# Swapping side chains on a nanobody against pyroglutamyl-peptidase I

The target is pyroglutamyl-peptidase I from Trichosporonaceae: MILITGFEPFGGETENPSRLSARLAVENLNREGVSAAFLEVPVVFARAGPAVIDKAASVRADVVVCVGVAGDRKLISLERTAYNVKRGRIPDNDGAKPDGEIILPGPNTLTTRLPVSKALDAIKAAGIPVEISDDAGRYVCNTLLYTVVAQLPEETPAGFVHVPQASEVSIEKQAEALQIVAMLALEQVKAQTLG

The starting nanobody, numbered sequentially along its chain like the target: QVQLQESGGGLVQAGDSLRLSCTTSGSTFSRYVMGWFRQAPGEEREFGASINWNGITFYADSVKGRFTISRDNAKNTVYLQMNSLKAEDTAVYYCAAVRRLSDYDPPTELYWGQGTQVTVSS

All structures and binding effects here come from computation rather than measurement.

## 1. G35Y+P107T+T108S

The binder's Gly35, in CDR1, grazes target Pro105, while its CDR3 residues Pro107 and Thr108 rest against target Ala46. With all three swapped, predicted binding is greatly diminished, and no reliable pose emerges. Tyrosine may be too bulky for a glycine's place, or the loop may need its rigid proline, but the effects can't be separated.

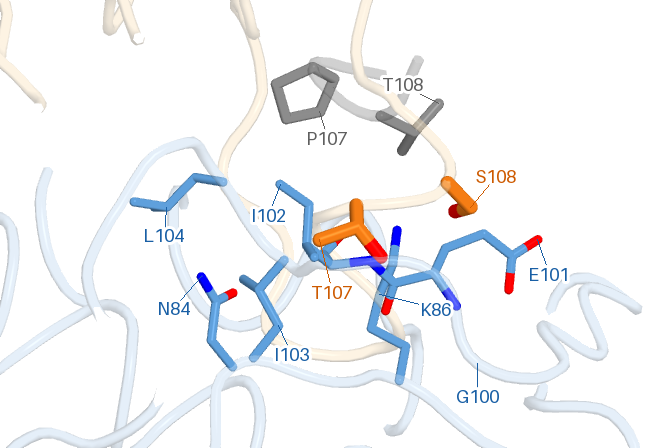
P107T and T108S on the earlier design's pose, near target Ile102, Ile103 and Leu104, with old side chains gray, new ones orange and target residues blue. Each close-up shows one of several predicted models, with close polar atoms joined by dashes; a bond that most other predictions lack is treated as absent in the text.

## 2. N54T

In the binder's CDR2, Asn54 hydrogen-bonds to the backbone of target Gln151. Under N54T, the modelled interface becomes weaker. The mutant's placement is uncertain, but shorter, branched threonine may suit this loop less well.

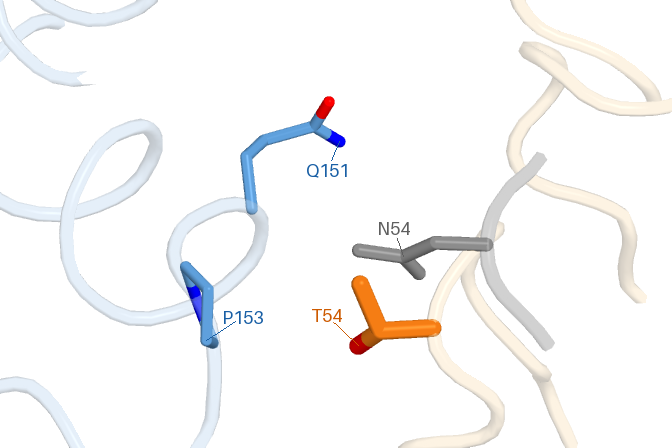
N54T beside target Gln151 and Pro153.

## 3. W53G

Next door in CDR2, Trp53 lies against target Gln151. Removing its side chain gives a tighter predicted hold, and the mutant becomes the running best.

Gly53 makes no lasting contact, and the binder's Asn52 and Asn54 lose their hydrogen bonds to the backbones of target Ala150 and Gln151. The contacts don't explain the gain, though glycine may let the loop settle more comfortably.

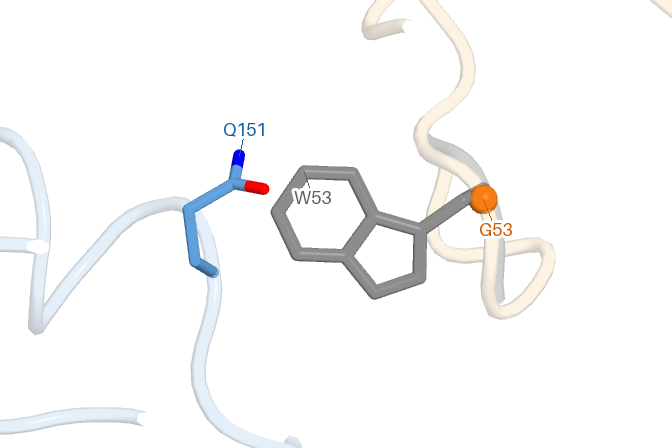
W53G beside target Gln151.

## 4. F58Y

The binder's Phe58, in CDR2, sits on a nonpolar patch formed by target Pro107, Leu110 and Ala150. The F58Y mutant shows sharply reduced predicted binding and has no dependable pose. Tyrosine adds only a hydroxyl, which may be hard to accommodate in these greasy surroundings.

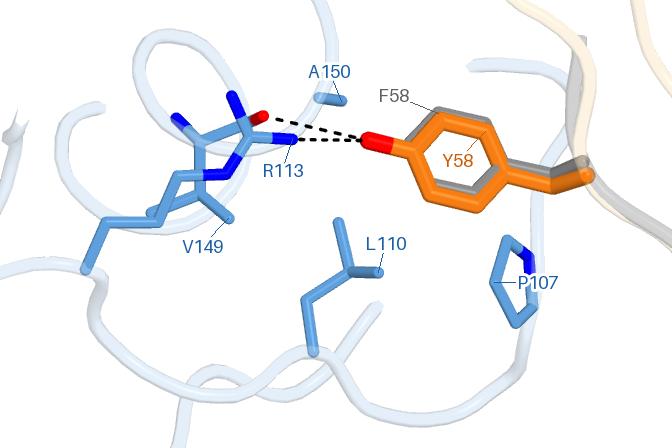
F58Y among target Pro107, Leu110, Arg113, Val149 and Ala150.

## 5. V98F

Val98, in the binder's CDR3, nestles against target Leu104 and Pro105. What V98F does to computed binding, relative to the running best, is reduce it drastically. The complex can't be modelled with confidence, and a likely reason is that the ring needs more room than this spot offers.

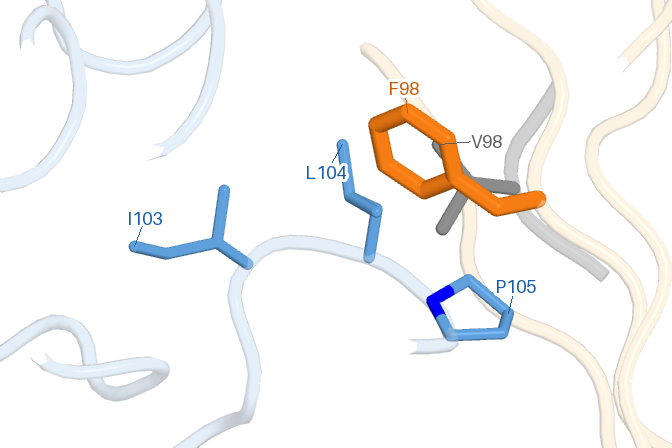
V98F beside target Ile103, Leu104 and Pro105.

## 6. F58Y+V98A+L101T

This mutant revisits the binder's Phe58, on target Pro107, Leu110 and Ala150, and Val98, on target Leu104 and Pro105. It also swaps Leu101, a CDR3 residue with no stable contact. Given these swaps, the model expects diminished binding.

Tyr58 keeps the old contacts and adds a hydrogen bond to the backbone of target Val149. Ala98 retains valine's partners, and Thr101 brushes target Ala46 and Pro50. F58Y is the natural suspect, since it fares badly alone, although the loss is smaller here.

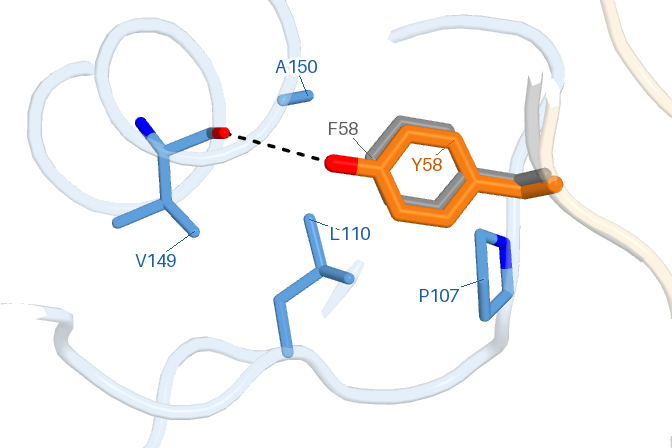
F58Y with target Pro107, Leu110, Val149 and Ala150.

## 7. N52R

In the running best, CDR2's Asn52 only skims target Ala150 and Gln151. Predicted binding is severely diminished by the swap to arginine. With no trustworthy pose the cause is uncertain, but a long, charged side chain may not fit so close to the target's helix.

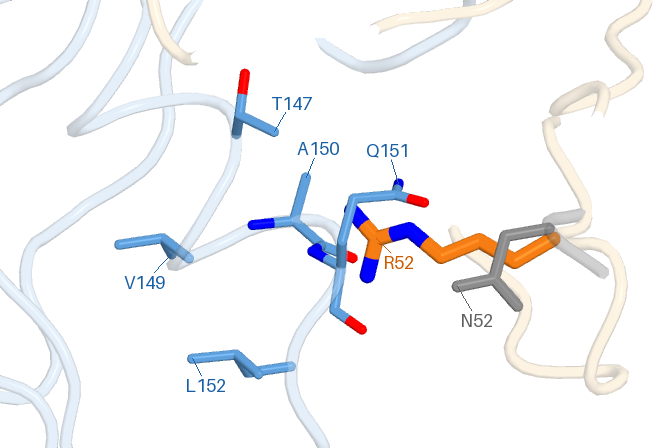
N52R on the earlier design's pose, near target Val149, Ala150, Gln151 and Leu152.

## 8. R100Q

Arg100, in the binder's CDR3, forms a salt bridge with target Asp54. Under R100Q, the modelled interface becomes much weaker, and no convincing pose is found. Neutral, polar glutamine gives up the charge pairing and presumably offers little in exchange.

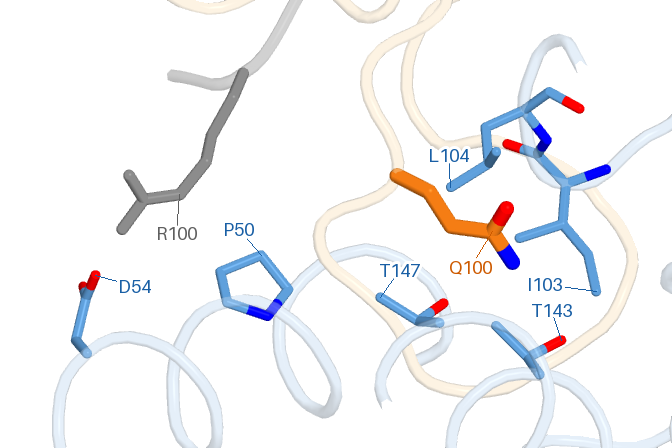
R100Q on the earlier design's pose, near target Pro50, Asp54 and Leu104.

## 9. R100L

The same binder arginine, paired with target Asp54, now becomes leucine. The predicted hold is far tighter, making this the new running best, with W53G carried along.

Leu100 packs against target Pro50 and Gln151. Elsewhere on the binder, Arg31 takes over the salt bridge to target Asp54, Asn52 hydrogen-bonds to the backbone of target Gln151, and Ser102 meets target Pro50. Position 100 evidently needs no charge: leucine seems to supply nonpolar packing that glutamine cannot.

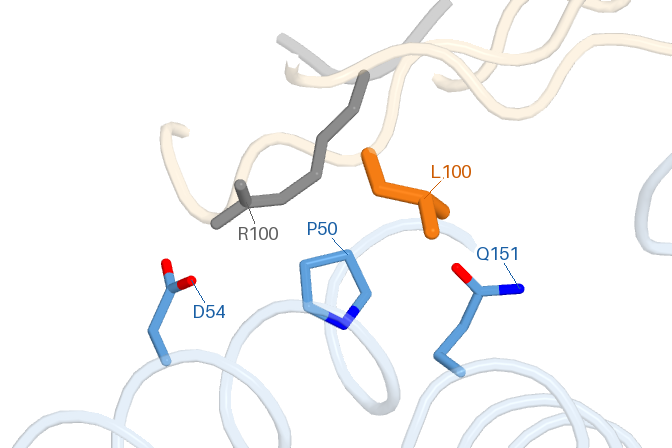
R100L with target Pro50, Asp54 and Gln151.

## 10. I56R+V98A+L101T

The binder's Ile56, in CDR2, lightly touches the target from Ala150 to Pro153. In CDR3, Val98 leans on target Leu104 and Pro105, and Leu101 now grazes target Ala46 and Pro50. This mutant shows improved predicted binding, and all three swaps join the running best.

Arg56 hydrogen-bonds to the backbones of target Val149, Ala150 and Leu152 and lies against Glu154, despite the like charge of target Arg113 nearby. Ala98 and Thr101 make only faint contact. The binder's Ala96 now reaches target Pro105, Leu100 reaches target Leu104, and Asn52 shifts its backbone bond from target Gln151 to Ala150.

Arginine is well suited to the exposed carbonyls at the end of a helix, which could explain the gain. It is not tested alone, though, so the credit stays with the trio.

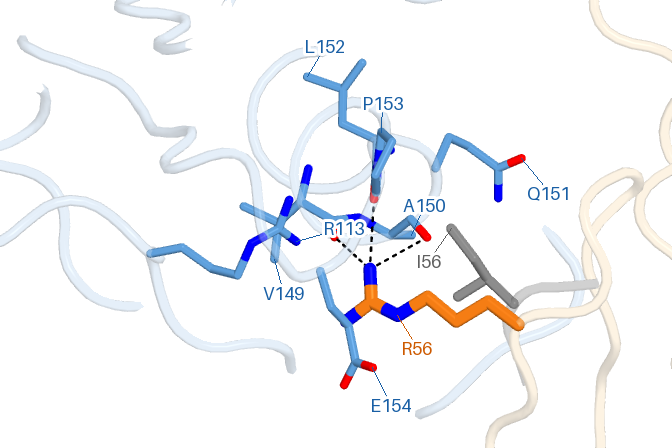
I56R with target Arg113 and the stretch from Val149 to Glu154.

## 11. N52L+R56H+L100F

The binder's Asn52 hydrogen-bonds to target Ala150 and Gln151, Arg56 to the backbone around the helix end, and Leu100 sits against target Pro50, Leu104 and Gln151. Together, the three swaps reduce computed binding steeply and leave no reliable pose. Leucine's side chain can't hydrogen-bond, histidine lacks arginine's reach, and phenylalanine may crowd its site. Any of these could be responsible.

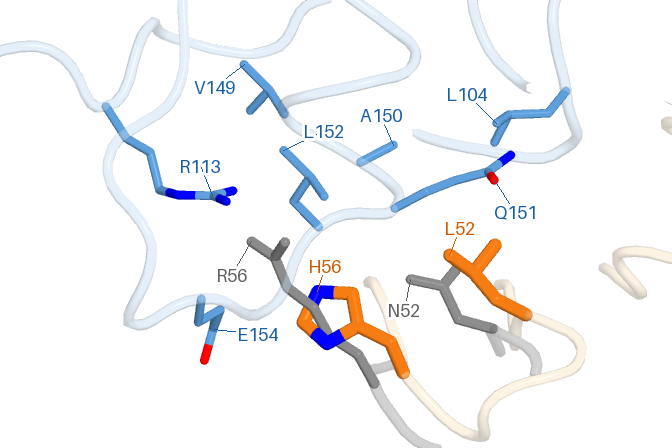
R56H and N52L near target Arg113, Val149, Ala150, Gln151 and Leu152.

## 12. S102E

Ser102, in the binder's CDR3, touches target Pro50 and Ala51 and hydrogen-bonds to Asp54. Given S102E, the model expects essentially unaltered binding, so the running best keeps serine.

Glu102 preserves the packing but replaces the hydrogen bond with a negative charge near target Asp54, while the binder's Ala98 settles against target Leu104. The repulsion has no evident cost, perhaps because a flexible glutamate can turn toward water.

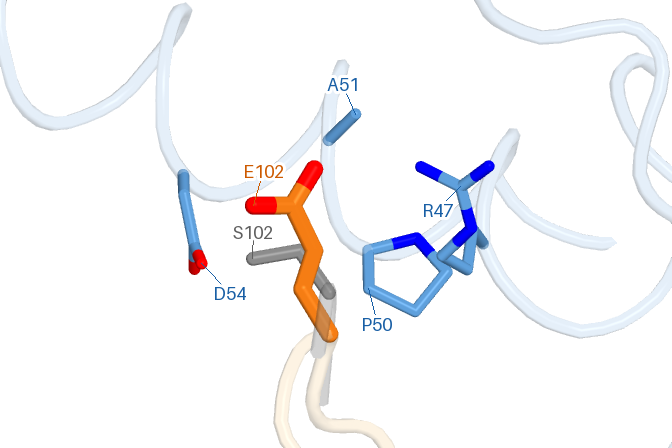
S102E with target Arg47, Pro50, Ala51 and Asp54.

## 13. Y104M

Further along CDR3, Tyr104 rests on target Arg47 and Asp94 and hydrogen-bonds to the latter. Predicted binding is largely unaffected by the swap, and tyrosine stays. Met104 has no persistent contact with the target, which suggests that the tyrosine's interactions contribute little.

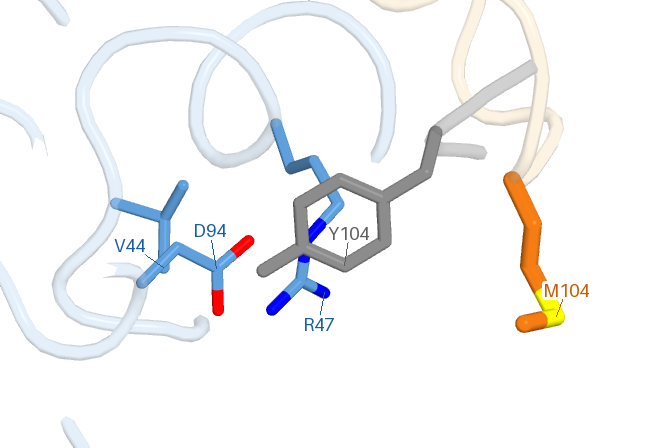
Y104M near target Val44, Arg47 and Asp94.

## 14. A96N

Ala96, at the base of the binder's CDR3, packs against target Pro105. Under A96N, the modelled interface becomes far weaker. The mutant can't be placed with confidence, but a larger, polar amide is probably a poor match for a close fit against a proline ring.

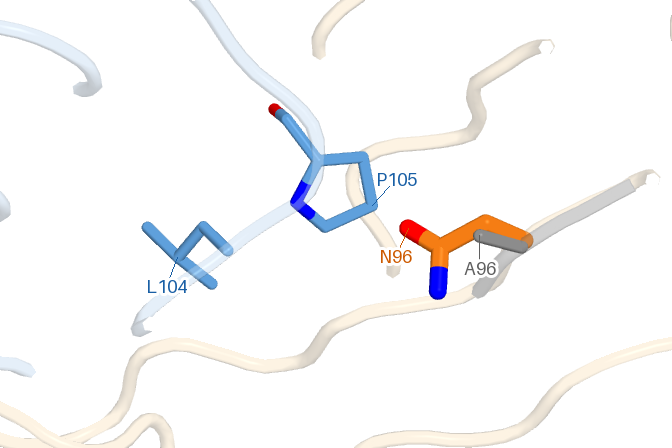
A96N on the earlier design's pose, beside target Leu104 and Pro105.

## 15. S50R

In the binder's CDR2, Ser50 touches target Pro105 and hydrogen-bonds to its backbone. With arginine there, the predicted hold is much looser.

Arg50 still touches target Pro105 but bonds to the backbone of Ala150 instead, also packing against it. The binder's Phe47 gains contact with target Pro105, and Ala98 with target Leu104. However, Arg56 loses its bond to target Val149, Phe58 comes off target Ala150, and Ala96 comes off target Pro105. The long side chain appears to displace its neighbors.

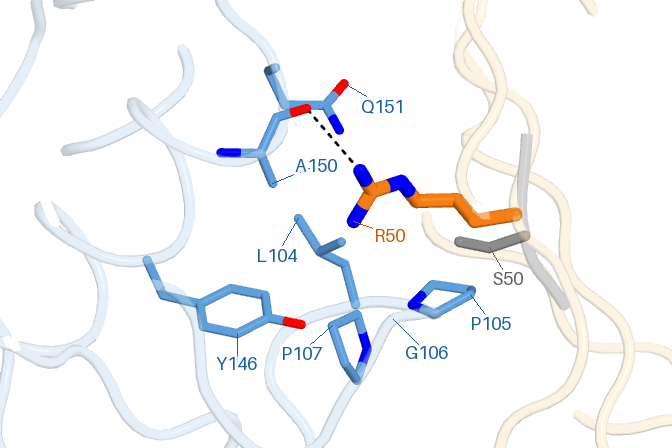
S50R among target Leu104, Pro105, Gly106, Pro107, Ala150 and Gln151.

## What this target wants

The best design is mutant 10, which carries W53G+I56R+V98A+R100L+L101T. It has a confidently modelled interface and is predicted to bind far better than the start.

Its sequence: QVQLQESGGGLVQAGDSLRLSCTTSGSTFSRYVMGWFRQAPGEEREFGASINGNGRTFYADSVKGRFTISRDNAKNTVYLQMNSLKAEDTAVYYCAAARLTSDYDPPTELYWGQGTQVTVSS

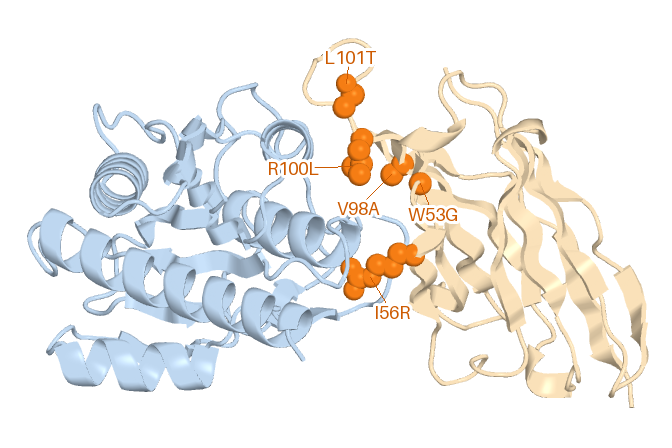
The final complex, with the target pale blue, the binder pale orange and side chains that differ from the start as orange spheres.

The predictions favor a close, mostly nonpolar fit around the target loop from Ile102 to Pro107. The binder's Val33, Phe37, Phe47, Ser50, Ala96, Leu110 and Trp112 line this loop, with most of them touching target Pro105. Of these, only Ser50 and Ala96 are tested, and both do better left small. Nearby, binder position 98 accepts alanine or valine, and position 58 prefers phenylalanine to tyrosine.

At the target's helix end, from Val149 to Leu152, the models favor hydrogen-bond donors: asparagine at binder position 52 and arginine at 56, though the evidence for the latter comes only from combined swaps. Glycine is preferred to tryptophan at 53. At binder position 100, leucine against target Pro50, Leu104 and Gln151 beats both glutamine and a salt-bridging arginine. Positions 102 and 104 each tolerate the one swap tried.

The main things to avoid, by these predictions, are larger side chains at binder positions 50, 52, 96 and 98, and a hydroxyl on the ring at 58.